# Mutating a minibinder against a WXG100 family protein

The target was a WXG100 family type VII secretion target from Mycobacteriales.

Target sequence: MDDSTLHVELAVVRDGAKALDDCSDQMTGVLHSVARLHDDLLGVWTGPAAKVSETMWSDTETVVREHIEQLSGLAQSLQSASDNFEKQDSGNGEESRNV

Starting binder: MSEALRELYERREEATAEEVREVIRESKERVAEIIEEEGVDASAPFAGIMRTIEELEEVVEEFDLENVRVSVVEILVFLDELFEAVLEEWRAER

A model of the two together, with the target as the first chain:
Amino acid sequence: MDDSTLHVELAVVRDGAKALDDCSDQMTGVLHSVARLHDDLLGVWTGPAAKVSETMWSDTETVVREHIEQLSGLAQSLQSASDNFEKQDSGNGEESRNV
Amino acid sequence: MSEALRELYERREEATAEEVREVIRESKERVAEIIEEEGVDASAPFAGIMRTIEELEEVVEEFDLENVRVSVVEILVFLDELFEAVLEEWRAER
């Protein structure tokens, strides 16, 4: 793999990591919007429907938050992998210069 | 909850982005139609539910990842149940 191809592939991977981070941030914003709706419902509506909604919120928040963390974790993994490939390529270049 | 949303929820880990977008659009149209028919105001949770469905729509338009699709469907089901509960209590007070 020549040097130009590696740099293009690293840029694509890094763009993907940024997209995953952006997605994680947007989903966090959505989750906050849903949490506010839940809180508003409980403040205005105190009947049995509010109680059922309270139960569903706990499960929904748990699952969605876990997925948000998975997106963020994958973004970090892709960034680390990209950095490691770049270090490996730079090391090969340093060996060549030392000759 | 519509039949389409229920079926999507059961298959959410296998759903395509197109299937998710279609159900979001249908849910948005259903909620908007009921808001208009009932004459409910932009106040209270009805407007907030609609805005949050629109936020979900934006996420699925921009991102097409498996975990995103599953999370979007989880939230959409919660919003639908919230809407039904609020609508029922609003109707009971009229």

All structures and binding effects here are computed; none of these binders was made or tested.

## Outward from the center of helices 3 and 4

Round 1 set E55->Q/E89->A against the starting design, the first reference: predicted binding was equivalent. In helix 3, glutamine kept the hydrogen bond to target S33 and added packing against target V30. In helix 4, alanine gave up glutamate's contacts with target W45 and A49. Either both effects were small or they canceled, and neither mutation was kept.

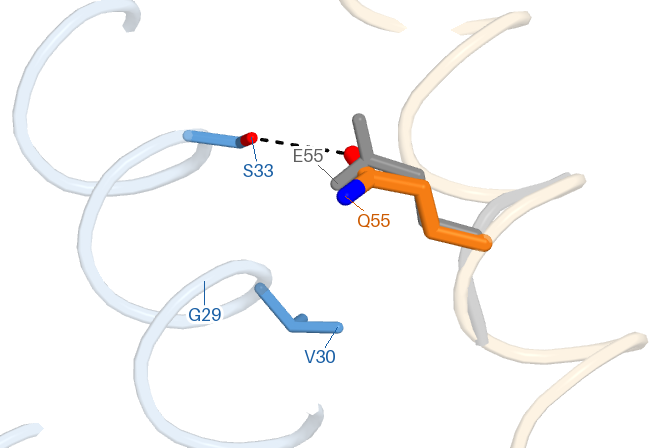
E55->Q beside target G29, V30 and S33, with the old side chain gray, the new one orange and target residues blue. Dashes in these pictures mark polar contacts in a single prediction; only those that persist from model to model count as bonds in the text.

In round 2, the E81->F variant was predicted to bind more strongly. Glutamate at this helix 4 position had rested against target M56 alone, whereas phenylalanine also reached target V52 and S53. The ring presumably covered this largely nonpolar patch better than a charged group could. Neighboring binder L82 shifted from target L41 to W45. This variant became the reference.

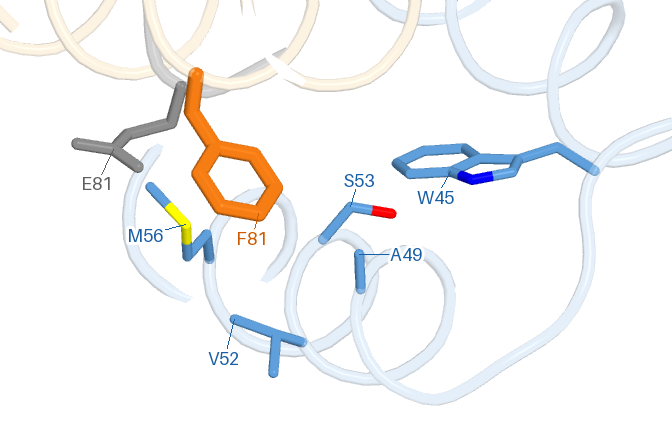
E81->F with target W45, A49, V52, S53 and M56.

Round 3 introduced E62->V, a change predicted to be neutral for binding. Glutamate in helix 3 had formed a hydrogen bond with target Q26, while valine made no lasting contact. That bond apparently contributed little, perhaps because water could replace it. The reference stood.

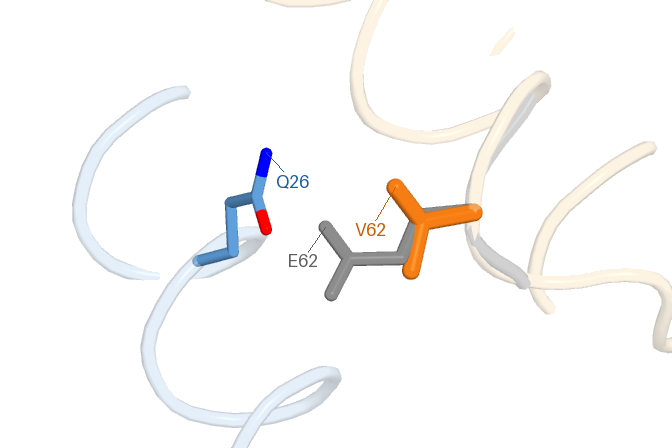
E62->V beside target Q26.

## The helix faces and their connecting loop

After L56->I/I75->K in round 4, predicted affinity was far lower. Binder L56 in helix 3 had only grazed target V30, and I75 in helix 4 had packed against target V64. The variant could not be placed on the target with confidence and was discarded. Burying lysine's charge among nonpolar residues was a plausible cause, although the two mutations were not separated.

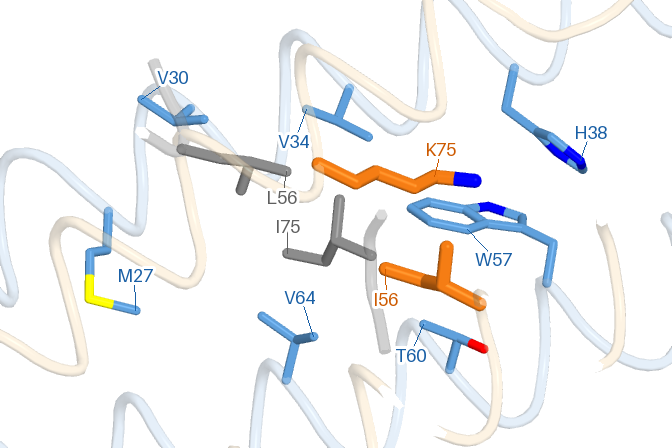
L56->I/I75->K with target M27, V30, V34, W57, T60 and V64.

Round 5 compared F63->Y with the reference: modelled binding was equivalent. From the binder's loop, phenylalanine had lain against target D22, C23 and Q26. Tyrosine retained only C23, and its hydroxyl found no steady partner on the target. Phenylalanine stayed.

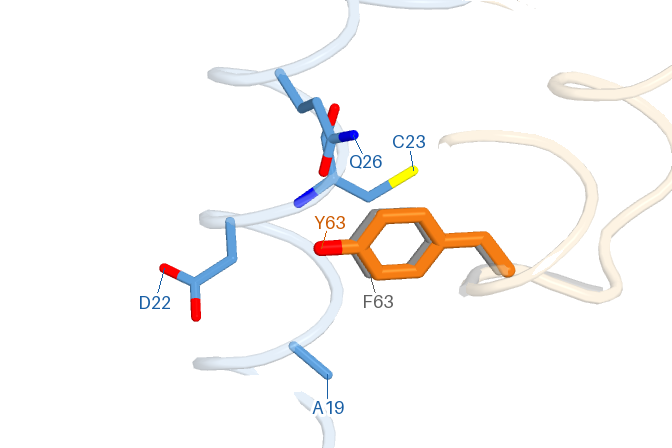
F63->Y with target A19, D22, C23 and Q26.

The V59->I variant of round 6 was expected to bind as strongly as the reference. The longer helix 3 side chain touched target Q26 as well as M27, and binder F63 picked up target A19. There was room for another carbon but no evident reward, so valine remained.

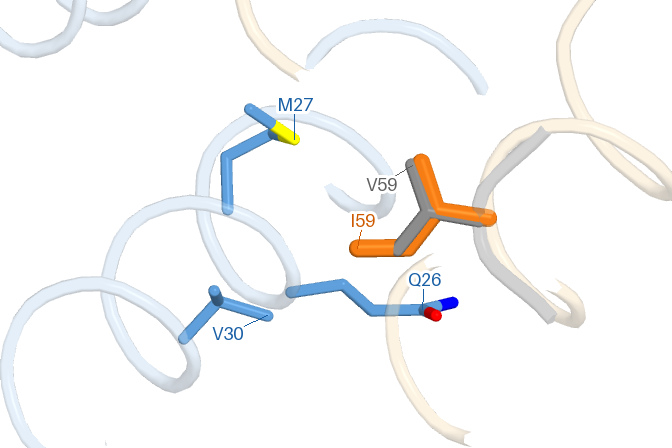
V59->I with target Q26, M27 and V30.

Round 7 made the change E74->L, with a predicted verdict of neutral. Glutamate and leucine both packed from helix 4 against target V63, suggesting that the carbon portion of either side chain sufficed. The mutation was not retained.

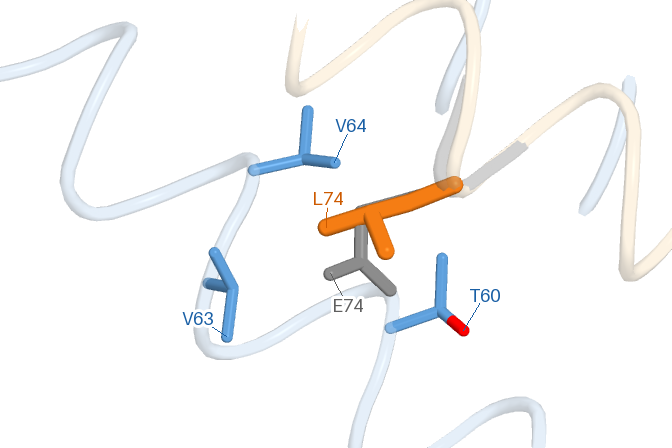
E74->L with target T60, V63 and V64.

## Around target L37, L41 and W57

After L82->N in round 8, computed affinity was lower. Leucine in helix 4 had packed against target W45. Asparagine touched both W45 and L41 and formed a hydrogen bond with target S53. Binder I49 and V86 gained contacts with target L37 and W45, respectively, while binder F78 lost target S53. The new bond probably failed to repay the cost of stripping water from an amide in nonpolar surroundings. Leucine was kept.

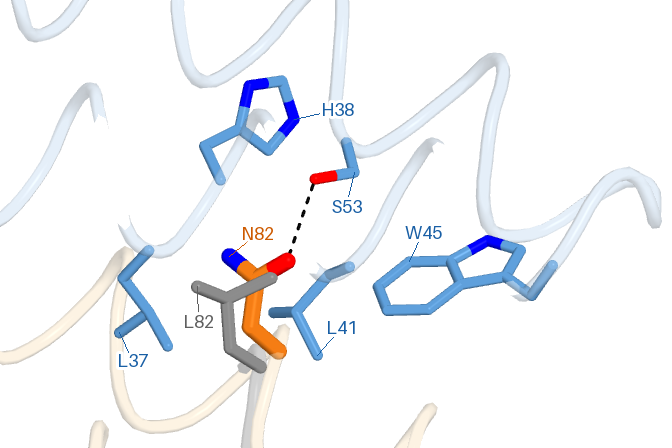
L82->N with target L37, H38, L41, W45 and S53.

Round 9 weighed P45->L against the reference: predicted binding was about equal. Proline, early in helix 3, had brushed target L37, and leucine only skimmed target L37, D40 and L41. Binder L82 exchanged target W45 for H38, and binder F81 lost target V52. Such glancing contacts seemed to offer no net gain, and proline stayed.

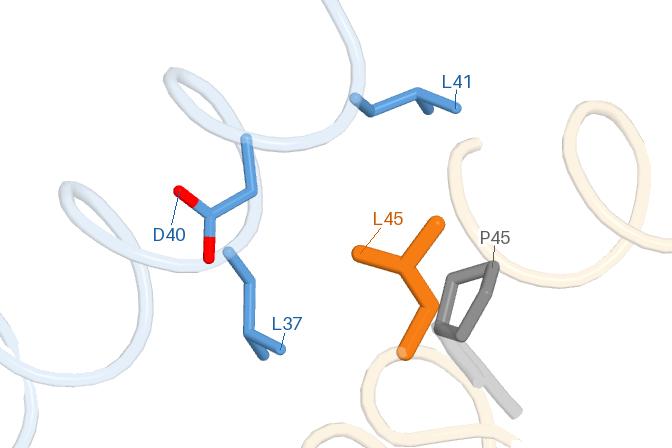
P45->L near target L37, D40 and L41.

In round 10, the I75->F variant was predicted to bind just as strongly. Where isoleucine had met only target V64, the ring also reached target M27, V30, L31, V34, W57 and T60, and binder L56 settled against target V30. The contacts did not explain why so much added packing brought no benefit. The reference was unchanged.

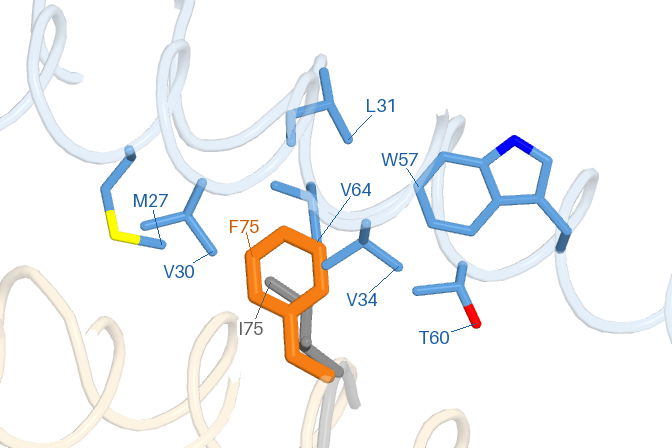
I75->F among target M27, V30, L31, V34, W57, T60 and V64.

## Helix 4 and the surface of helix 3

Round 11 combined V70->A/E74->L, and the pair was predicted to be neutral. Shortening binder V70 in helix 4 left only a faint contact with target H67, while leucine touched target V64 in addition to V63. Since E74->L alone had been neutral, valine's packing was probably dispensable. Neither mutation was adopted.

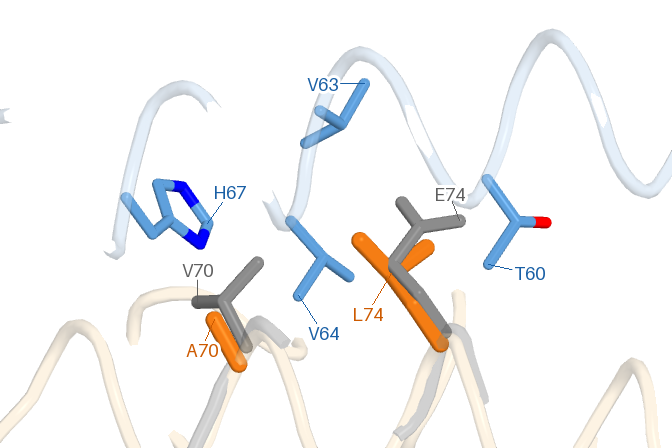
V70->A/E74->L with target T60, V63, V64 and H67.

After V59->I/E74->K in round 12, expected affinity was about the same. Isoleucine reproduced the contacts of round 6. Lysine kept target V63, added target T60 and formed a salt bridge with target D59. Exposed charge pairs often yield little in water, which may explain the result. The pair was set aside.

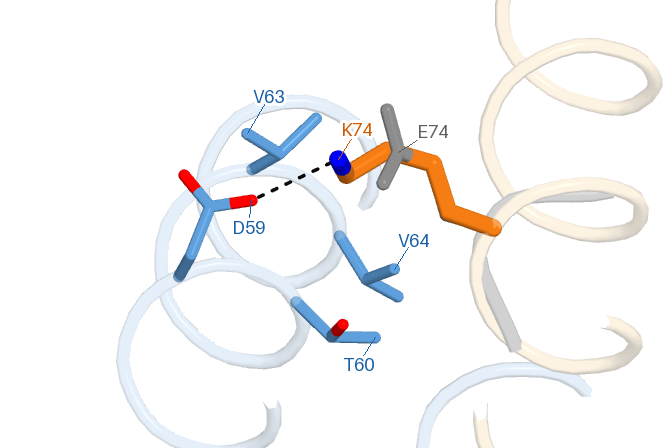
E74->K with target D59, T60, V63 and V64.

Round 13 compared E55->K/V86->I with the reference: computed binding was equivalent. Lysine preserved the hydrogen bond to target S33 despite the reversed charge, and isoleucine in helix 4 met target L41 as valine had. Binder L82 regained target L41, while binder E89 lost target W45. Both mutations essentially repeated existing interactions, and neither was kept.

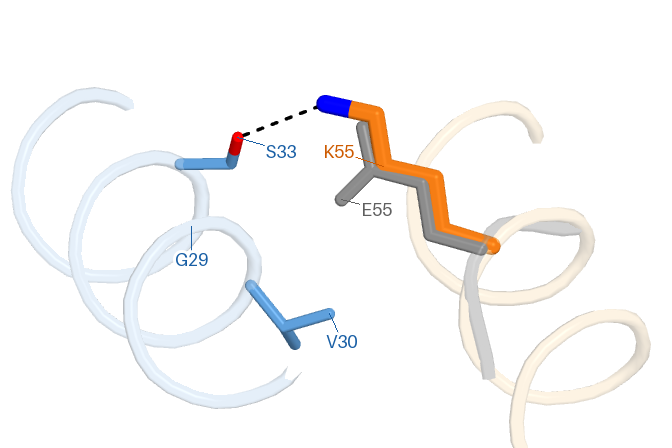
E55->K with target G29, V30 and S33.

## Either side of the binder's loop

In round 14, the E62->R/N67->L variant was predicted to bind more strongly. Arginine kept the hydrogen bond to target Q26 and added a salt bridge with target D22, whose charge glutamate could not complement. Early in helix 4, leucine traded asparagine's hydrogen bonds with target H67 and Q70 for packing against target H67, Q70 and L71. Binder L65, I49 and L82 also gained contacts with target L20, L37 and L41, respectively.

Charge pairing, nonpolar burial or both could have been responsible, since neither mutation was tried alone. Both joined F81 in the new reference.

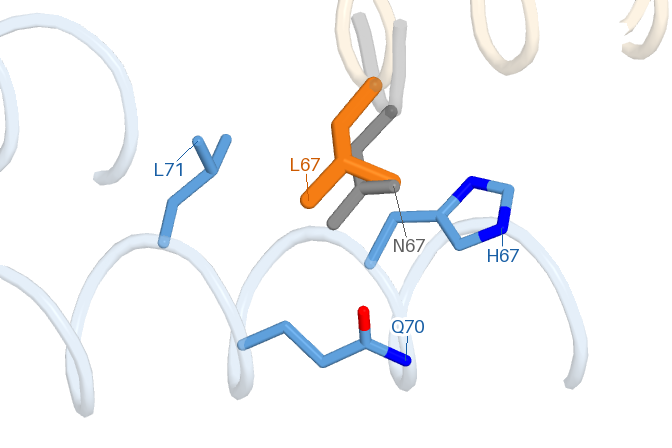
N67->L with target H67, Q70 and L71.

## Facing target S33, L41 and W45

Round 15 introduced R51->E/E55->Q, predicted to be neutral for binding. Binder position 51 in helix 3 held no steady target contact with either charge, and glutamine again maintained the bond to target S33. Binder I49 and L65 lost target L37 and L20 without evident cost. The reference stood.

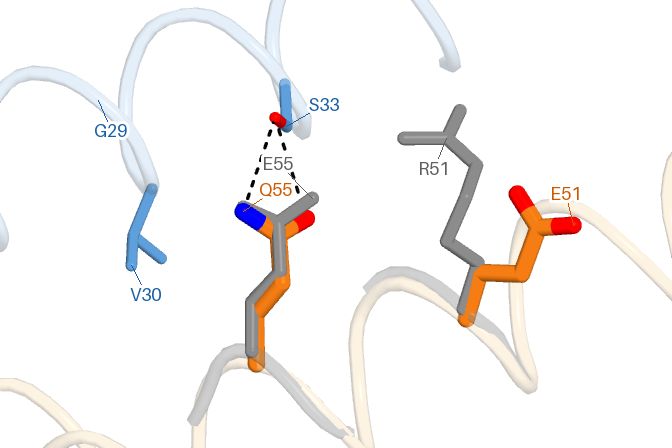
R51->E/E55->Q with target G29, V30 and S33.

After E55->R in round 16, modelled affinity was essentially the same. Arginine retained the bond to target S33, formed another with the backbone of target G29 and packed against target G29 and V30. Possibly offsetting this, binder I49 lost target L37, and binder V59 and R62 both lost target Q26. Glutamate stayed.

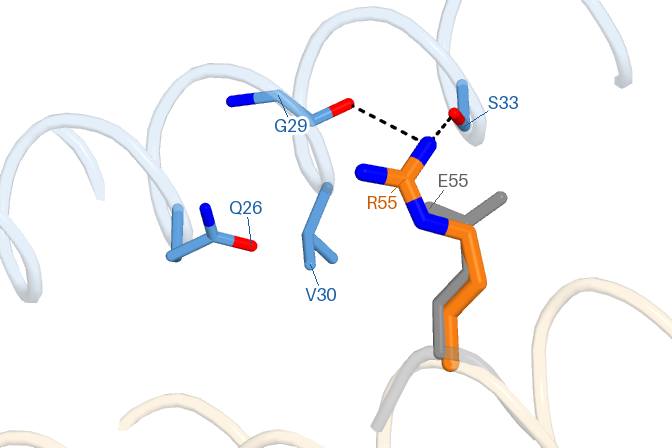
E55->R with target Q26, G29, V30 and S33.

Round 17 set E89->A alone against the reference: predicted binding was equivalent. Alanine lost glutamate's packing against target W45, as in round 1, which suggested that this contact carried little weight. The mutation was not kept.

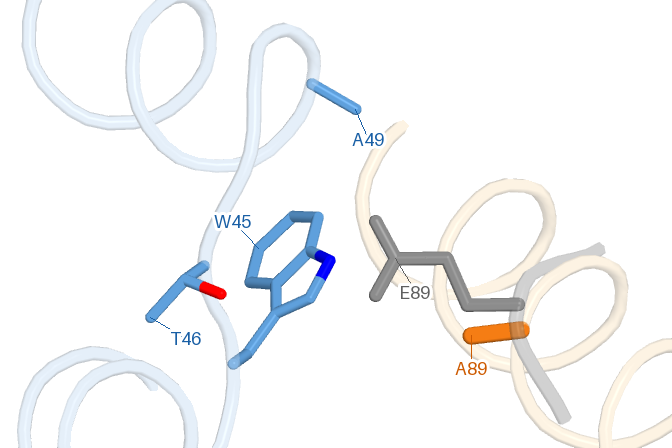
E89->A near target W45, T46 and A49.

In round 18, the L82->W variant was predicted to bind less strongly. Leucine had packed against target L41, whereas tryptophan spread across target L37, H38, L41 and S53. The bulky ring may have crowded the site. Together with round 8, this pointed to a need for both moderate size and nonpolar character, and leucine remained.

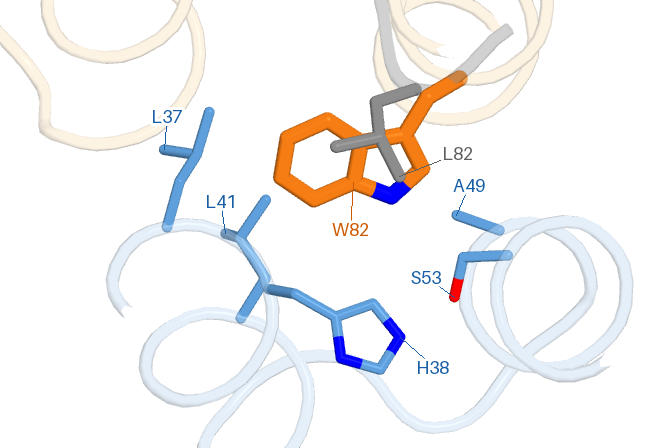
L82->W with target L37, H38, L41, A49 and S53.

## What the target favors

The best design was the reference from round 14, carrying E62->R/N67->L/E81->F. It was predicted to bind far better than the starting design, with a confidently modelled interface.

Final binder: MSEALRELYERREEATAEEVREVIRESKERVAEIIEEEGVDASAPFAGIMRTIEELEEVVERFDLELVRVSVVEILVFLDFLFEAVLEEWRAER

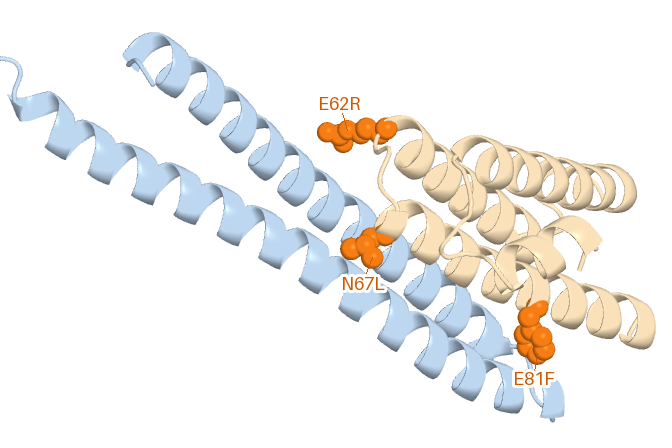
The final complex, with the target pale blue, the binder pale orange and side chains that differ from the start as orange spheres.

The predictions favored a largely nonpolar face on binder helix 4. They preferred an aromatic ring at 81 over target V52, S53 and M56, and leucine at 82 against target L41. Position 75 accepted isoleucine or phenylalanine beside target V64. Binder F78, never mutated, lay against target V34, H38, S53, M56 and W57. Near the loop, the predictions favored arginine at 62, opposite target D22, together with leucine at 67, against target H67, Q70 and L71.

Binder position 55 tolerated every long polar side chain tried, each bonding to target S33, and positions 45, 51, 59, 63, 70, 74, 86 and 89 also accepted substitutions. The predictions argued against a small polar or very bulky residue at 82, and most strongly against lysine at 75 combined with isoleucine at 56. Extra contacts alone were a poor guide to predicted affinity; side chains apparently had to suit their sites in both size and polarity.